# Shaping a minibinder against a YaeQ family protein

The target is a YaeQ family protein from Gammaproteobacteria, and the sequence used here may represent a single domain of it. The binding site consists mainly of β-strands, bordered by loop and helical residues.

Target sequence: MALKPTIYKFRLSLSDINRDHYDTLNLTVALHPSETNERMMARVMAFCLNAHPDLQFTKGISTTAEPDIWQKDLADHNLLWIELGEPDVERVKKVTRQSAVTKVYTYQVKSDIWWQQNKGKLSYHQAEIVRFDPEVISAMAAEPKRTMDLSVMISGHSLFVEGDLGSHELTFDVLQSLPE

Starting binder, 75 residues: MSFQYQSVSGGRMTPEERELKRKFYKEAHRIKRKFDKLMREGGDVKILGRQFFREINSAFQSYLRKLEEARRRNQ

This is the structural model for those sequences.
């Protein structure tokens, strides 16, 4: 019985057509003992959608004081705060006041119920809410290798993924946009 | 904690490396315009999406190889 995180290495060739951003990313990702493979994969896909030299995975699931991923400026201000899962409305309200940009990524079938139940109240808060296709996330997460070479292209509302996880098109829906 | 993100394109670039990057971006934009047109003309989105991915990735890998070669020559 191990209580230590499992370390996965993602070596990504990233082509983000939407942001005109091309880079090779070497990510060392800790899968926490209480975290599912699906959650880890969704964290990595959300990271790709927001890739920037200052973007970082955090302690995430182990603390309520941090997001899953953040970007900070040199003055330690939160420029981007990314949550994975189904945060309640009170948490969304709080974190949108703590960062310039807040994004929530869902990746589970149960998240659809969460969205239907909360969308009215969530609309009062400035957070982008994005839904990953749960079936594709599960397929990508089925048998991860400890070191993976992947090519990822982001175009429209799809991440195209090819390599050590096979070939996948992960579609996503923007359920709530940030106001202008 | 440990290193979570390493960028290949970080740091200072030589004039040669900047030119390679400029040429790659020009090629990537050309490929995008090609596939935008094909999709507007009613092509199969799934087939075209995969062909677009193949062409972009091929161009990117060619750029990365040329960049590595330039960096080794400048040692």
């Amino acid at each position: 019985m191990a209580l230590k995180p499992t370390i996965y290495k993602f070596r990504l060739s990233l082509s983000d057509i939407n942001r005109d951003h091309y880079d090779t990313l070497n990510l060392t990702v800790a899968l926490h003992p209480s975290e599912t493979n699906e959650r880890m994969m969704a964290r990595v896909m959300a990271f790709c959608l927001n890739a920037h030299p200052d973007l970082q995975f955090t302690k995430g699931i182990s603390t309520t004081a941090e997001p899953d991923i953040w970007q900070k400026d040199l003055a330690d201000h939160n420029l981007l705060w990314i949550e994975l899962g189904e945060p309640d409305v009170e948490r969304v309200k709080k974190v949108t006041r703590q960062s310039a940009v807040t994004k929530v990524y869902t990746y589970q079938v149960k998240s659809d119920i969460w969205w239907q139940q909360n969308k009215g109240k969530l609309s009062y808060h400035q957070a982008e809410i994005v839904r990953f296709d749960p079936e594709v996330i599960s397929a990508m997460a089925a048998e991860p290798k400890r070191t993976m070479d992947l090519s990822v292209m982001i175009s429209g509302h799809s991440l195209f993924v090819e390599g050590d996880l096979g070939s996948h098109e992960l579609t996503f829906d923007v359920l709530q946009s940030l106001p202008e | 904690m440990s290193f979570q993100y390493q960028s290949v394109s970080g740091g200072r670039m030589t004039p040669e490396e900047r030119e390679l990057k400029r040429k790659f971006y020009k090629e990537a934009h050309r490929i995008k315009r090609k596939f935008d047109k094909l999709m507007r003309e009613g092509g199969d989105v799934k087939i075209l999406g995969r062909q677009f991915f193949r062409e972009i990735n091929s161009a990117f890998q060619s750029y990365l190889r040329k960049l590595e070669e330039a960096r080794r020559r400048n040692q």

Every structure and outcome described here is computed, and no binding has been measured.

The binder lays a short N-terminal strand along target residues D23 to T28. Its first helix meets target I17, D20 and Y22, while its second crosses the sheet around target S13, M153 and F160. Each trial makes one or more replacements in the reference, the best design up to that point, and is compared with it.

## The N-terminal segment and its helical neighbors

Trial 1 introduces F3L/R54H, and the modelled interface improves. Binder F3, in the loop before the strand, forms a backbone hydrogen bond to target T28, whereas the smaller leucine only grazes that residue in this model. At position 54, in the second helix, neither arginine nor histidine holds a steady contact here. These contacts do not explain the gain, and neither replacement can be credited alone. Both are carried into the new reference.

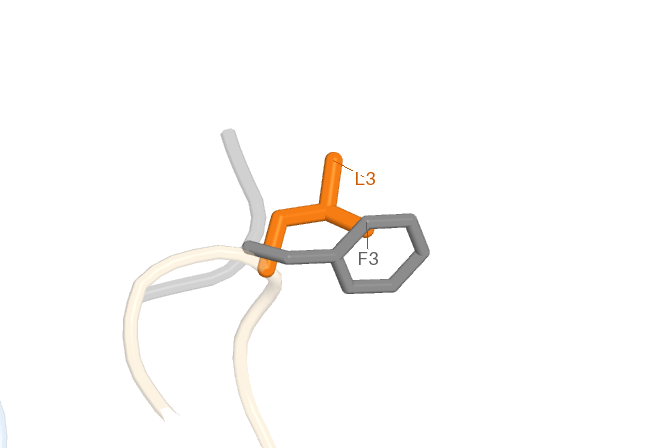
F3L, with no target residue near enough to draw; in the close-ups, old side chains are gray, new ones orange and target residues blue. Throughout, dashed lines are the polar contacts of just the one model drawn; the text counts only contacts that most of the models share.

Trial 2, Y5F/F24Y, is far less likely to bind, by the model. In the reference, Y5 on the binder's strand hydrogen-bonds to target D23 and nestles among target L25, L27, F47, H52 and P53. Binder F24, in the first helix, rests against target Y22. The replacements remove a hydroxyl from one ring and add one to the other. The variant cannot be placed reliably on the target, so its contacts are unknown, and either replacement or their combination could be responsible. The reference stays.

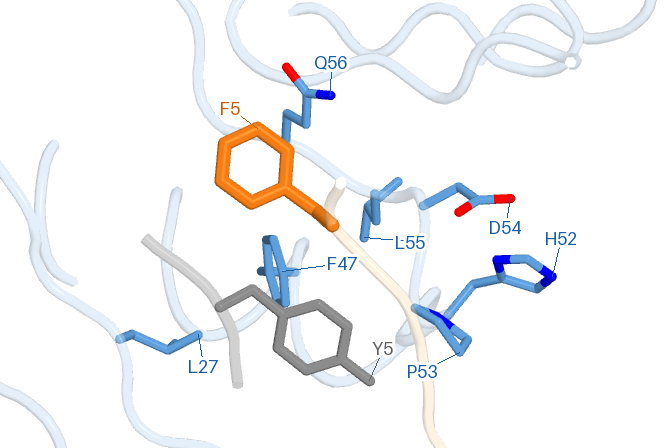
Y5F, with the variant laid onto the earlier design's pose, near target L27, F47, H52 and P53.

In trial 3, Q6E leaves the ranking about the same and is not retained. Binder Q6 pairs with target N26 backbone to backbone, and the glutamate also hydrogen-bonds to N26. The two side chains are similar in size, and this strand position appears to tolerate a negative charge without profiting from it.

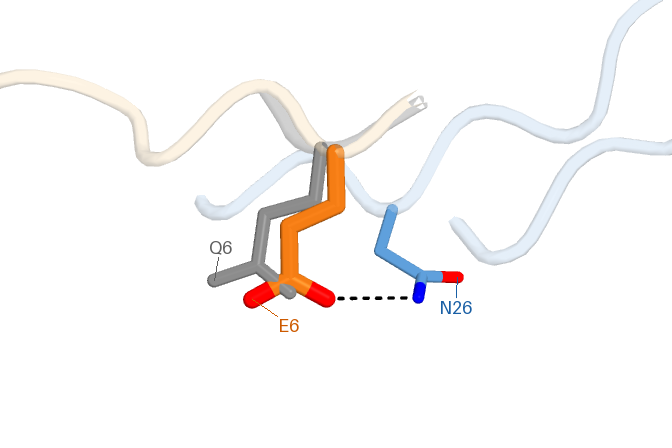
Q6E beside target N26.

Trial 4 combines V8T/Y25R and ranks lower, so both are dropped. Binder V8, just past the strand, touches target T24 and makes a backbone hydrogen bond to target D23. Threonine instead hydrogen-bonds to T24, including through the backbone. In the first helix, binder Y25 lies against target D20 and Y22. Arginine keeps the Y22 contact and forms a salt bridge and a hydrogen bond with D20.

Elsewhere, binder L64 reaches target T24, but binder S9 loses its backbone bond to target D23 and binder H29 no longer rests against target D20. The new polar contacts may not repay these losses and the cost of shedding water, though the trial does not separate the two replacements.

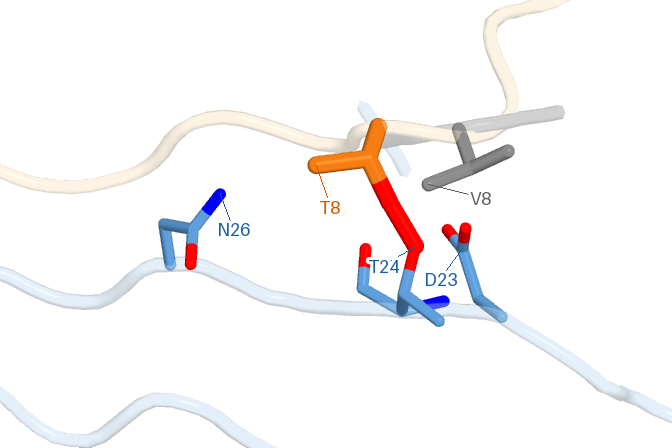
V8T next to target D23, T24 and N26.

## The helices and the target's sheet

With R50W, trial 5 is predicted to bind better. Binder R50, in the second helix, only brushes target F160. Tryptophan spreads across target F160, E162, S167, H168 and E169, while binder F53 gives up its contact with target V161. A broad, rigid ring probably covers this surface more effectively than a flexible charged chain, even with acidic residues nearby. Because the replacement is made alone, the gain belongs to it, and W50 joins L3 and H54 in the reference.

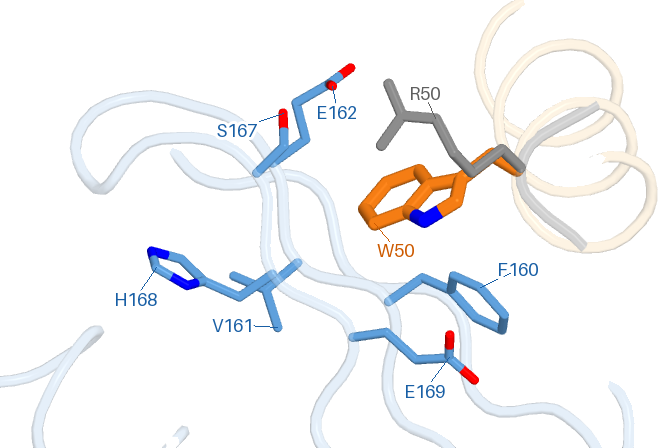
R50W among target F160, V161, E162, S167, H168 and E169.

Trial 6, L20I/F52Y, is level with the reference by the score, and neither replacement is kept. Binder position 20, in the first helix, has no lasting target contact with either side chain. At binder position 52, in the second helix, tyrosine meets target I17 and M153 just as phenylalanine does. Nearby, binder I56 shifts from target I17 toward target S15 and Y22, an exchange with no evident net benefit.

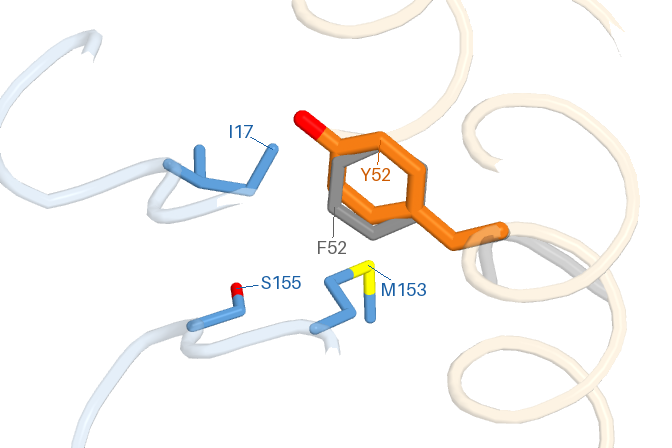
F52Y near target I17, M153 and S155.

## The pocket beside the binder's strand

Y5M, in trial 7, is about as likely to bind as the reference, by the model, and is not adopted. Methionine gives up the tyrosine's hydrogen bond to target D23 but still touches target L25, L27, F47, H52 and P53. Binder L3 and Q4 also settle against target T28 and Q56, respectively.

Neither an aromatic ring nor the D23 bond is therefore essential at position 5, and filling this largely nonpolar pocket seems to matter more. Loss of that bond alone is an unlikely explanation for trial 2.

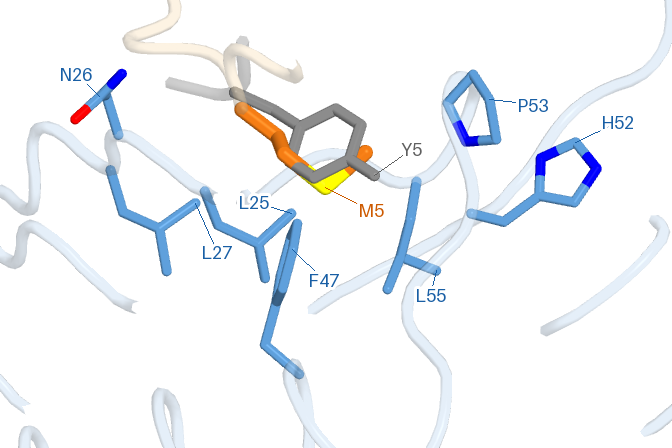
Y5M among target L25, L27, F47, H52 and P53.

## Contacts around the edges of the site

Trial 8 tests F52Y alone, and the modelled interface neither improves nor deteriorates. The ring again meets target I17 and M153, and binder I56 makes the same shift as in trial 6. The added hydroxyl finds no hydrogen-bonding partner on the target, which may be why it adds nothing. The reference keeps F52.

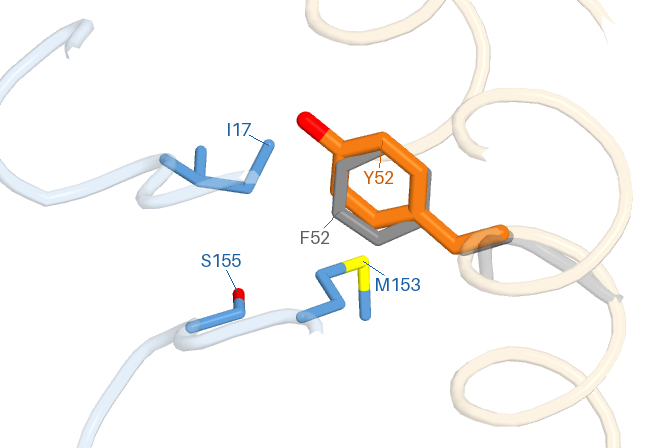
F52Y on its own, with target I17, M153 and S155.

Trial 9 brings L3A/Q6N and ranks alongside the reference, which stands. Binder L3 makes a backbone hydrogen bond to target T28 in the reference's model. Alanine also pairs with T28 and lies close to target L27, V29 and F57. At binder position 6, asparagine touches target N26 without the earlier backbone pairing. Binder Y5 trades target L27 for A51 and a hydrogen bond to target H21, while binder S9 loses a bond to target D23. The segment appears able to resettle at little net cost.

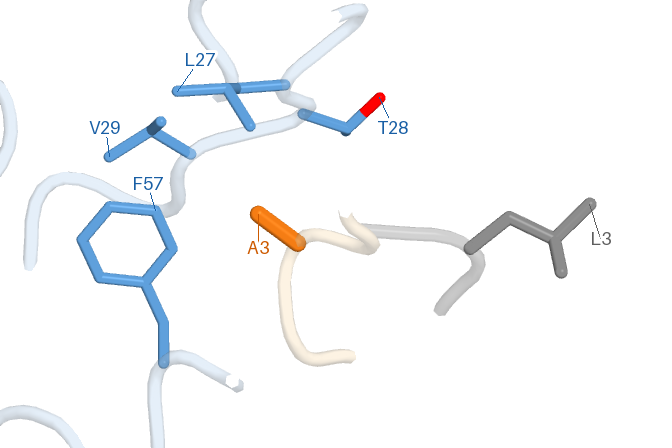
L3A, with the old binder laid onto the new pose, near target L27, T28, V29 and F57.

In trial 10, L20I alone makes no appreciable difference to predicted binding and is set aside. Neither side chain engages the target steadily. Hydrogen bonds from binder Q6 to target N26 and from binder S9 to target D23 disappear, suggesting that small contacts can vary between models without affecting rank.

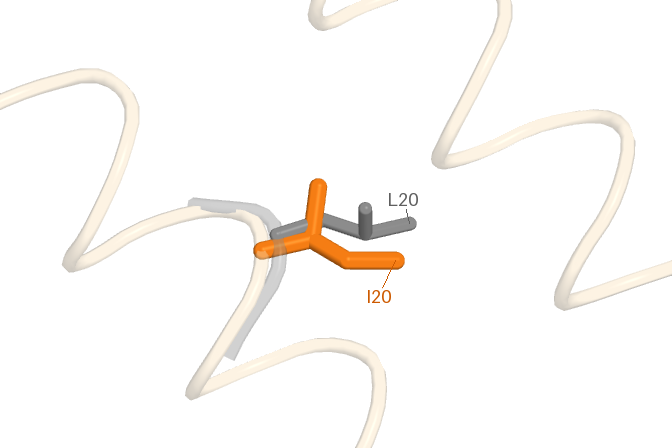
L20I, with no target residue close enough to be shown.

## Polar contacts with the target's strands

N57D, in trial 11, is neither superior nor inferior by the score, so N57 stays. This residue of the binder's second helix hydrogen-bonds to target S151 as either asparagine or aspartate. Both can accept a bond from a serine hydroxyl, which plausibly makes them interchangeable here.

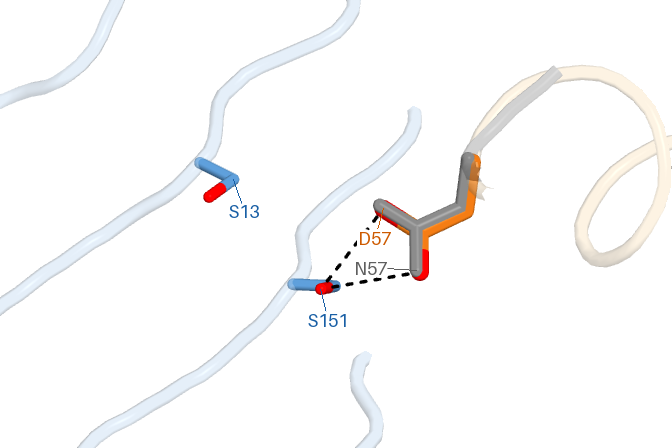
N57D facing target S13 and S151.

Trial 12 makes S9N, ranks about equally and leaves the reference in place. Binder S9, in the loop after the strand, bonds to target D23 through both backbone and side chain. Asparagine keeps the backbone bond and reaches the backbone of target Y22, while binder V8 moves against D23. One polar contact seems simply to stand in for another.

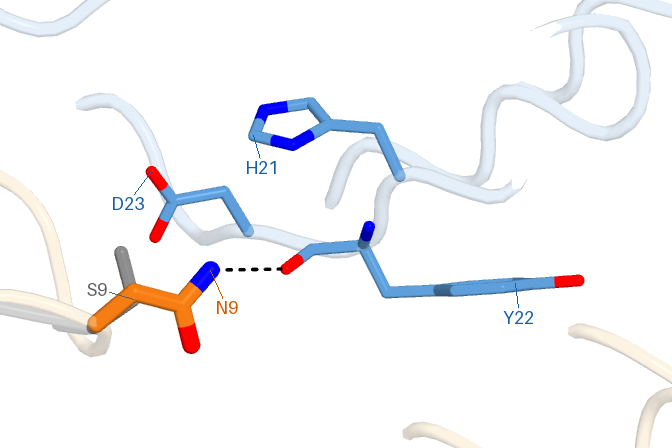
S9N beside target H21, Y22 and D23.

For V8R, in trial 13, predicted binding is again essentially unchanged, and V8 remains. The valine's backbone bonds to target D23 and T24 and its packing against T24 give way to only glancing contact, and binder S9 loses a bond to D23. Arginine forms no salt bridge with that aspartate. The contacts do not explain why these losses cost so little.

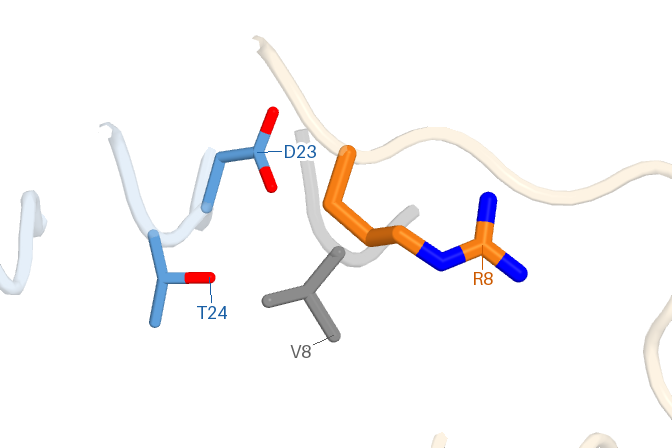
V8R near target D23 and T24.

Trial 14, S7T, holds the same rank and is not carried forward. Serine and threonine both hydrogen-bond from the binder's strand to target D23. The hydroxyl is preserved, and the extra methyl group appears to be merely tolerated.

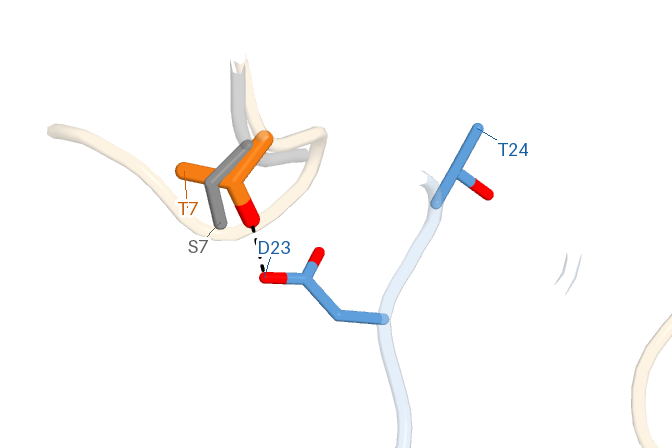
S7T alongside target D23 and T24.

## Nonpolar contacts in the loop and second helix

Trial 15 pairs V8L/F52L, and the model finds it about as likely to bind as the reference, which is retained. Binder L8 keeps the backbone bond to target D23 and the contact with target T24, though not the backbone pairing with T24. Binder L52 meets target I17 and M153 as phenylalanine does, suggesting that this patch needs nonpolar bulk rather than a ring.

Position 8 has now accepted both arginine and leucine. This points tentatively toward Y25R as the difficulty in trial 4, although neither replacement from that trial is tested alone.

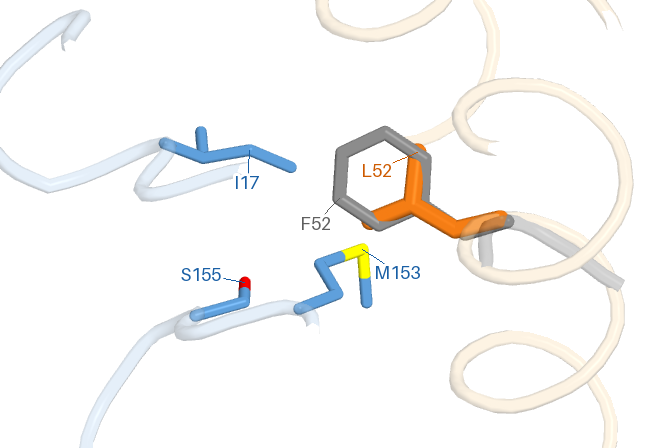
F52L against target I17, M153 and S155.

## What the target asks of a binder

The best design overall comes from trial 5 and carries F3L/R50W/R54H. It ranks higher than the starting binder, and its interface is predicted with confidence. In this model, binder H54 hydrogen-bonds to target E162, a contact not seen steadily in trial 1.

Final binder: MSLQYQSVSGGRMTPEERELKRKFYKEAHRIKRKFDKLMREGGDVKILGWQFFHEINSAFQSYLRKLEEARRRNQ

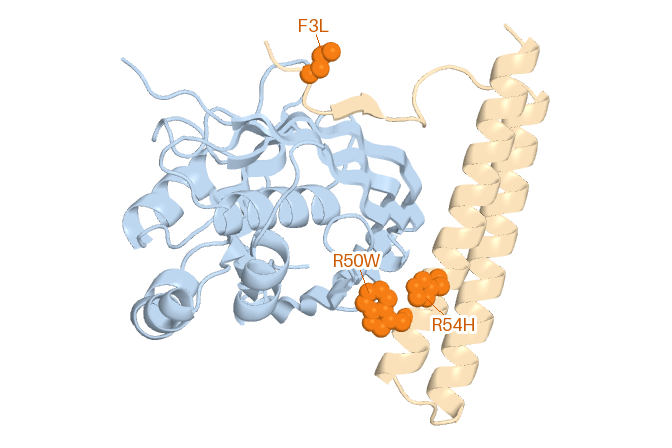
The final complex, with the target in pale blue, the binder in pale orange and the side chains that differ from the start as orange spheres.

The predictions favor a binder whose strand runs along target D23 to T28, with tyrosine or methionine at position 5 filling the pocket around target L25, F47 and P53. On the second helix, they favor tryptophan at position 50 over target F160 and its neighbors, the only gain traced to a single replacement. Binder position 52 accepts phenylalanine, tyrosine or leucine against target I17 and M153. Binder F53, I56 and F60 extend this nonpolar face in the models, but their roles are untested.

Small hydrogen-bonding side chains suit binder positions 7, 9 and 57, while positions 6 and 8 are permissive. L3 and H54 are favored as a pair. The combinations to avoid are Y5F/F24Y above all, and also V8T/Y25R. Both alter an aromatic residue lying against target Y22, so keeping binder F24 and Y25 is the cautious choice. In these predictions, covering more of the target's sheet helps, whereas rearranging polar contacts along the binder's strand and the adjoining loop does not.